The target was a bacterial GIY-YIG domain-containing protein.

Target sequence: MQYVYLIKSQISNTKYIGCTSDLRKRMEEHSIGKVESTKNYRPAKLIGYEAFLLKSDAQRREKFLKTTEGRRLLKQQYRDILNK

Starting binder: NEEDDDDVQYRWFIVFDQDEGTAKVYAQRGDRLRLFTGDMEAFMDISEEAELFAELYRRLLRFAEEGGAEVEDLN

In silico complex, binder last:
């Protein structure tokens, strides 16, 4: 399976959307600063994810979620946990 | 060999509360939308072990039936 996930910085309002086949490994990589795009926003929390059987469907979803329209959907989908 | 060609649509996503160690799974099978609430690590394990959405959905239902999760119909 492929996972399209959202993490949020605990020290800023920065959010990051990613795609991985190994969620636990990818979360560890974020945590230890191996991911260039998120290393400066640590610590970050995993907010949620969507699972896809095929990588192409996951990549299409990730690309959409990085658009203005997709970001609006994310705020609606995760509204309560993002405001907690 | 008999393989059912099941055209049922599945959609789902999971929301984590890492401070409480809980998760919510919003799972749709066809026209039925359900919310599963339970332990975050248990739901991650179920998600990693399933190879198909139909299997994932069955595992969620079984986990709830065994008392591992609360389930709510959202229809």
């Amino acid at each position: 399976m492929q996972y399209v996930y959202l993490i949020k910085s605990q020290i800023s309002n920065t959010k990051y959307i990613g795609c991985t086949s190994d969620l636990r490994k990818r979360m560890e990589e974020h945590s230890i600063g191996k991911v260039e795009s998120t290393k400066n926003y640590r610590p970050a929390k995993l907010i949620g994810y969507e699972a896809f059987l095929l990588k192409s469907d996951a990549q299409r979803r990730e690309k959409f979620l990085k658009t203005t329209e997709g970001r609006r959907l994310l705020k609606q989908q995760y509204r309560d946990i993002l405001n907690k | 060999n008999e393989e059912d060609d099941d055209d049922v649509q599945y959609r789902w996503f999971i929301v984590f509360d890492q401070d409480e160690g809980t998760a919510k799974v919003y799972a749709q099978r066809g026209d039925r939308l359900r919310l599963f609430t339970g332990d975050m690590e248990a739901f991650m394990d179920i998600s990693e072990e399933a190879e198909l959405f139909a299997e994932l959905y069955r595992r969620l239902l079984r986990f709830a039936e065994e008392g591992g999760a609360e389930v709510e119909d959202l229809n």

All structures and binding effects described here were predicted by computation, and none was measured.

The first candidate, D17Q/M44Q, appeared to impair predicted binding. Binder Asp17 had rested against target Ile81 and formed a salt bridge with Lys84, while binder Met44, in the first helix, lay against target Leu23 and Arg24. The glutamines removed a charge and a hydrophobic side chain together, and either loss could have mattered. The variant could not be placed reliably, and the starting design remained the baseline.

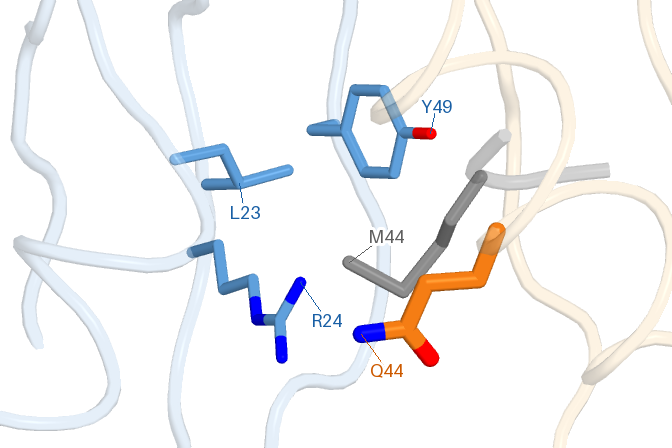
M44Q beside target Leu23, Arg24 and Tyr49, with the old side chain in gray, the new one in orange and the target's residues in blue. Dashes in these pictures mark polar contacts in a single prediction; the discussion ignores those that don't recur across predictions.

What L52V/F53M did, basically, was leave predicted binding as it was. Binder Leu52 had leaned on target Leu53, which valine only grazed. Binder Phe53 had covered target Met1, Ala51 and Phe52, whereas methionine reached just Met1. This patch seemed to tolerate lighter packing, and the baseline stood.

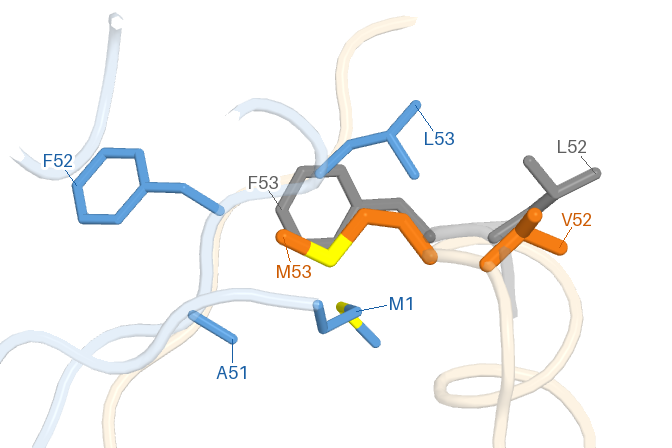
L52V/F53M with target Met1, Ala51, Phe52 and Leu53.

The Q18I/S47L variant was predicted to engage the target about as strongly as the baseline and was not kept. Binder Ile18 retained the glutamine's contact with target Lys45 and added Leu46. Binder Leu47 exchanged the serine's hydrogen bonds to target Tyr3 and Tyr49 for packing against Tyr49, perhaps an even trade.

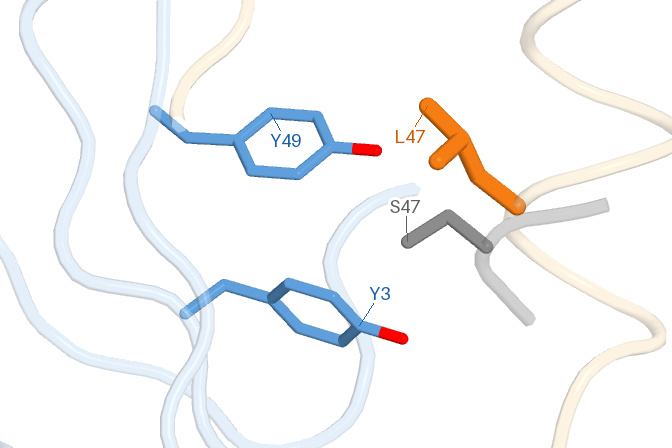
S47L with target Tyr3 and Tyr49.

With E48Y in the binder, computed binding stayed put, and so did the baseline. Binder Glu48 had lain along target Arg24 and paired with its charge. Tyrosine gave up the salt bridge but settled against target Leu23 and Arg24, so the ring may have made up for it.

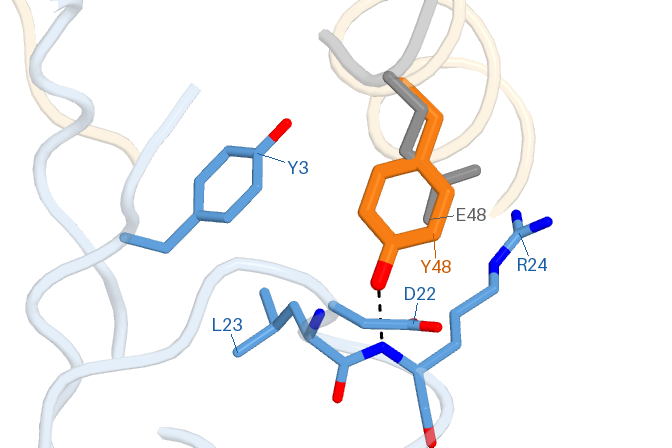
E48Y among target Tyr3, Asp22, Leu23 and Arg24.

The predicted effect of F16Y/E48R on binding, judged against the baseline, was a large reduction. Binder Phe16, on the first strand, had fitted against the target stretch from Leu46 to Tyr49, where an added hydroxyl might have been hard to accommodate. Binder Arg48 would also have brought a positive charge near target Arg24. Without a trustworthy model of this complex, neither explanation could be checked.

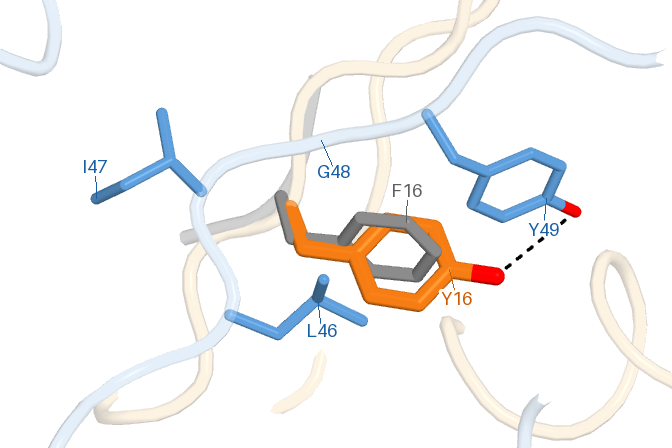
F16Y beside target Leu46, Ile47, Gly48 and Tyr49.

The verdict on F13K/M44Y was that it seemed to hurt predicted binding. Binder Phe13 had contacted target Glu50 and Gln77, and binder Met44 had lain against target Leu23 and Arg24. The variant's position was too uncertain to assign new contacts. Exchanging a ring for a charge, or a flexible chain for a bulky ring, could each have disturbed the fit.

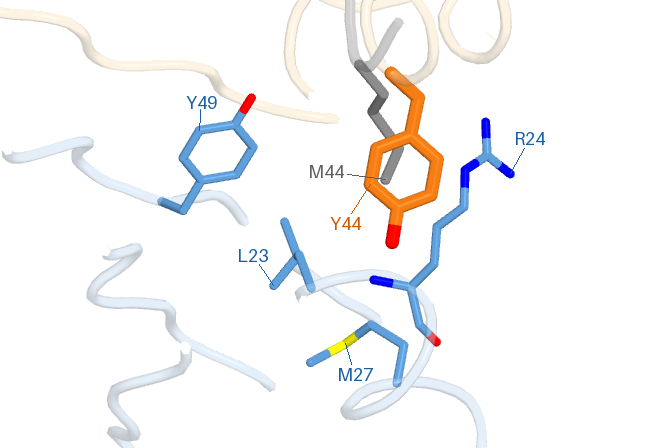
M44Y with target Leu23, Arg24, Met27 and Tyr49.

V15P appeared to impair modelled binding severely. Binder Val15 had nestled against target Tyr78 and Ile81, between residues whose backbones hydrogen-bonded to the target's strand. No dependable arrangement emerged for the variant, but proline lacks an amide hydrogen and restricts the backbone, so it probably distorted the pairing strand.

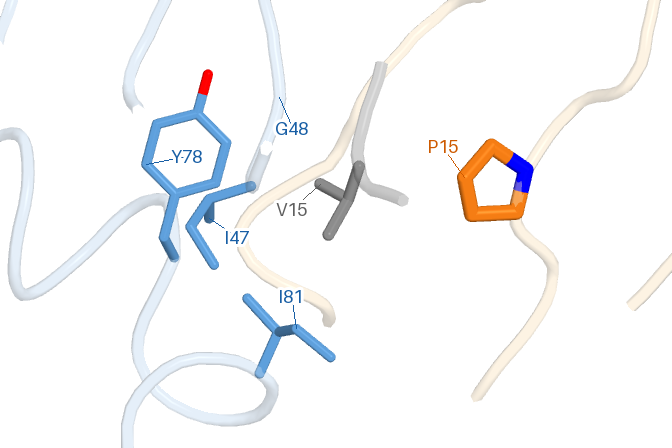
V15P laid onto the earlier design's pose, with target Ile47, Gly48, Tyr78 and Ile81.

What F16L did was boost predicted binding greatly, and it became the baseline. Binder Leu16 kept the backbone hydrogen bond to target Ile47 and the packing against Leu46 and Tyr49, while shedding the ring's packing against Ile47 and Gly48. Since less contact gave a better result, the smaller aliphatic side chain may have let the strands sit together more comfortably.

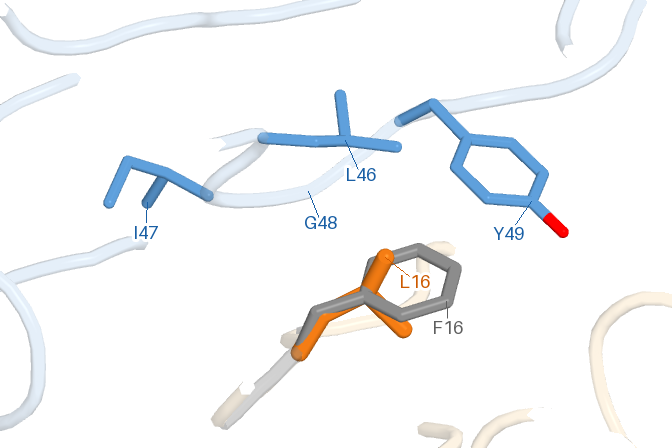
F16L against target Leu46, Ile47, Gly48 and Tyr49.

The L52T/F53P variant was predicted to engage the target more strongly than the baseline, and both replacements were carried forward. Binder Thr52 maintained the leucine's contact with target Leu53. Binder Phe53 had by then been resting only on target Ala51, whereas proline met Met1 and Leu53. Proline often suits the start of a helix and may have steadied the binder's second one, though its contribution was not separated from the threonine's.

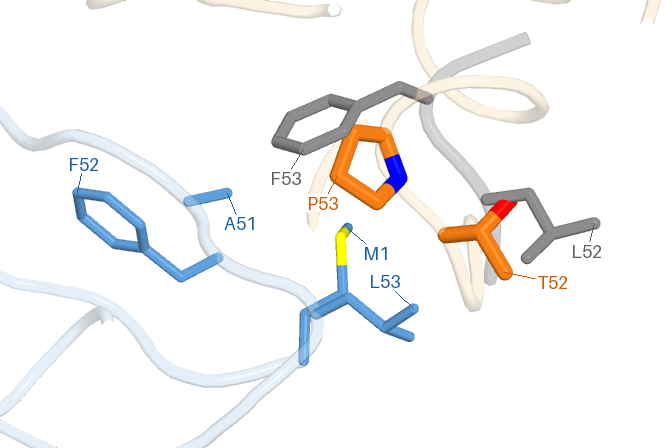
L52T/F53P with target Met1, Ala51, Phe52 and Leu53.

When I14V/E48H was made, computed binding went down sharply. Binder Val14 preserved the isoleucine's backbone pairing and packing with target Tyr49. Binder His48 lost the salt bridge to target Arg24 but lay against that residue and hydrogen-bonded to Asp22. These modest changes did not explain so large a drop, and neither replacement could be singled out.

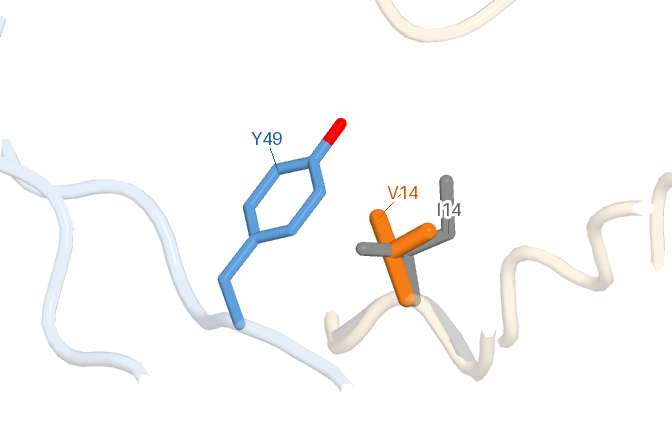
I14V beside target Tyr49.

Relative to the baseline, the effect of V15H was a large reduction in predicted binding. Like valine, binder His15 touched target Tyr78 and Ile81, and it added a hydrogen bond to the backbone of Gln77. However, binder Asp17 lost its packing against target Ile81 and Lys84, and binder Glu20 lost its salt bridge to that lysine. The larger, polar ring may have pushed this part of the interface apart.

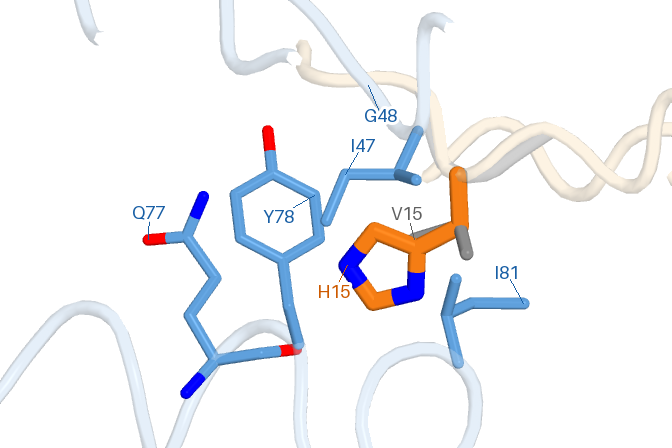
V15H among target Ile47, Gly48, Gln77, Tyr78 and Ile81.

As for W12F/S47A, it seemed to hurt binding in the prediction. Binder Trp12 had spanned target Tyr49 and Ala51, while phenylalanine kept only Ala51, adding a backbone hydrogen bond there. Binder Ala47 retained the backbone bond to target Tyr3 but lost the serine's hydrogen bond and packing with Tyr49. Both replacements thus withdrew from target Tyr49, a plausible source of the loss.

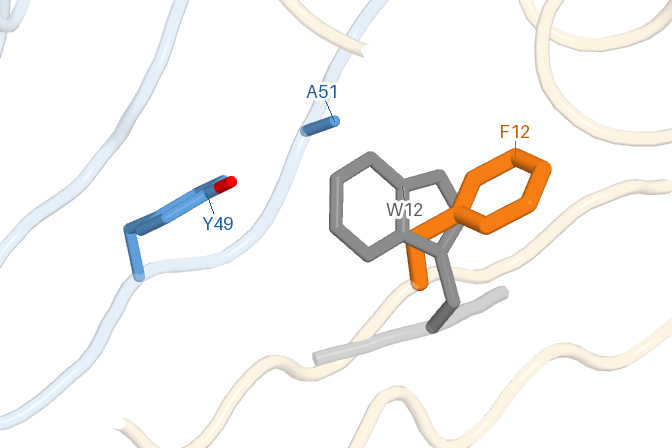
W12F with target Tyr49 and Ala51.

W12F/F13L appeared to improve predicted binding, and the pair joined the baseline. Binder Phe12 only skimmed the surface that tryptophan had covered. Binder Leu13 sat against target Gln77 and Tyr78, where phenylalanine had met Glu50 and Gln77, and binder Arg11 gained a salt bridge to target Glu50, perhaps because the ring was out of the way. W12F had now featured in both a loss and a gain, which suggested that the accompanying replacement mattered.

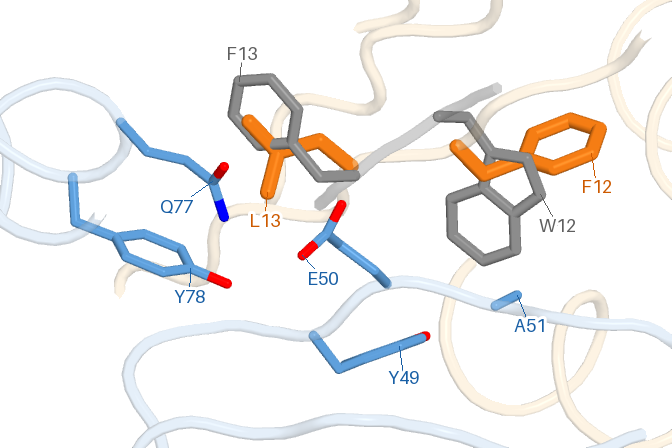
W12F/F13L with target Tyr49, Glu50, Ala51, Gln77 and Tyr78.

What D17V/L56W did, in short, was cut predicted binding steeply. Binder Val17 lost the aspartate's salt bridge to target Lys84 and scarcely reached either it or Ile81. Binder Trp56, in the second helix, extended the leucine's contact with target Met1 to Tyr3 and Ala51, while binder Leu16 came away from target Tyr49. The missing charge, crowding by the indole, or both could have been responsible.

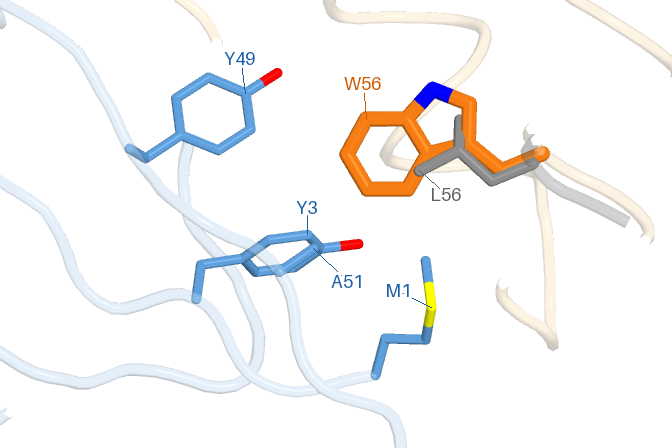
L56W among target Met1, Tyr3, Tyr49 and Ala51.

The T52N variant was expected to engage the target about as strongly as the baseline, which was retained. At this binder loop position, threonine and asparagine alike only brushed target Met1 and Leu53, so exchanging one small polar group for another probably had little to disturb.

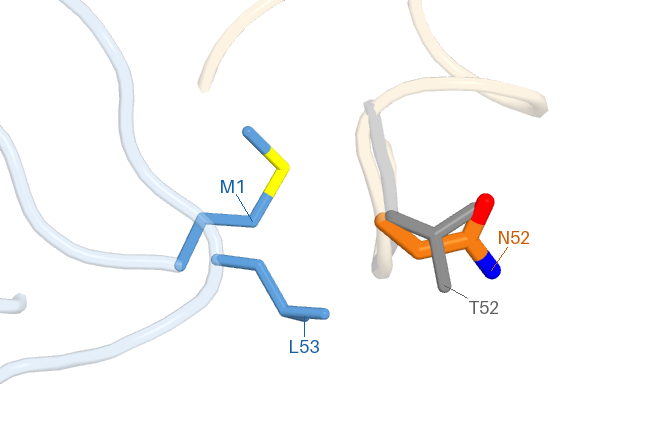
T52N near target Met1 and Leu53.

Once E20Y was made, modelled binding stayed about level, and the replacement was not adopted. Binder Glu20 had reached from a loop to form a salt bridge with target Lys84, which tyrosine hardly contacted. That ion pair apparently contributed little, as is common where water competes for the charges.

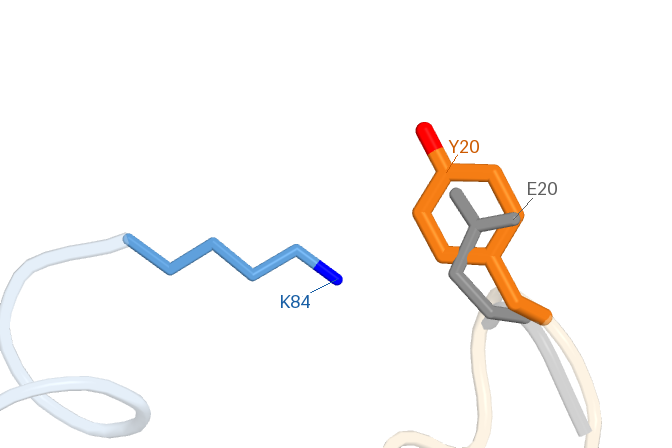
E20Y near target Lys84.

The computed effect of Q18H/D45N on binding was neutral, leaving the baseline unchanged. Binder His18 kept the glutamine's hydrogen bond to the backbone of target Leu46 and added packing against Lys45, although binder Asp19 lost its salt bridge to that lysine. Binder Asn45 held target Arg24 by a hydrogen bond in place of a salt bridge. Small gains and losses may have cancelled.

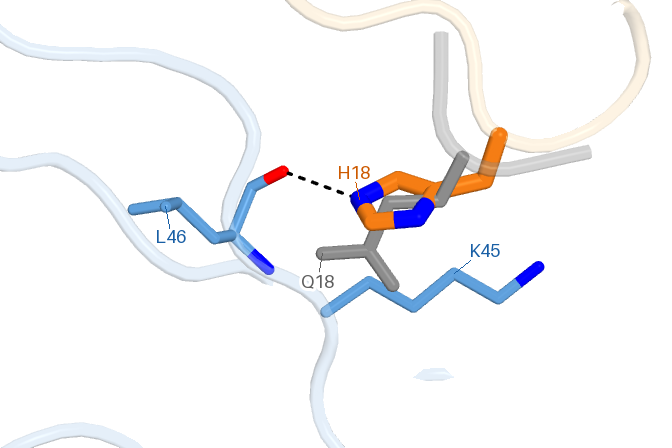
Q18H with target Lys45 and Leu46.

The best design overall carried W12F/F13L/F16L/L52T/F53P. It was predicted to bind far better than the start, with a confidently modelled interface.

Final binder: NEEDDDDVQYRFLIVLDQDEGTAKVYAQRGDRLRLFTGDMEAFMDISEEAETPAELYRRLLRFAEEGGAEVEDLN

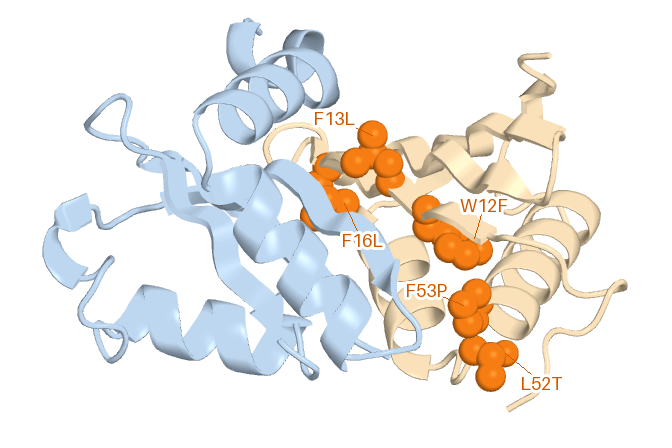
The whole final complex, with the target in pale blue, the binder in pale orange and the side chains that differ from the start as orange spheres.

The predictions favored a binder whose first strand paired with the target's, through the backbones of binder Ile14 and Leu16 to target Tyr49 and Ile47, and carried moderately sized aliphatic side chains. The clearest evidence was for leucine over phenylalanine at binder position 16, and for valine over proline or histidine at position 15, facing target Tyr78 and Ile81. Binder Leu13 was favored together with Phe12, as was Pro53 with Thr52 near target Met1 and Leu53.

Around that strand, the favored design kept binder Asp17 paired with target Lys84, binder Met44 and nearby acidic residues against target Arg24, and binder Ser47 against target Tyr49. Candidates that replaced binder Ile14, Asp17 or Met44, or enlarged Leu56, all fared worse, although each carried another replacement too. Binder positions 18, 20, 45 and 52 were more forgiving, and position 48 accepted tyrosine, so several salt bridges looked dispensable. The predictions argued mainly against proline or bulky polar rings in the middle of the pairing strand and, more tentatively, against pulling several side chains away from target Tyr49 at once.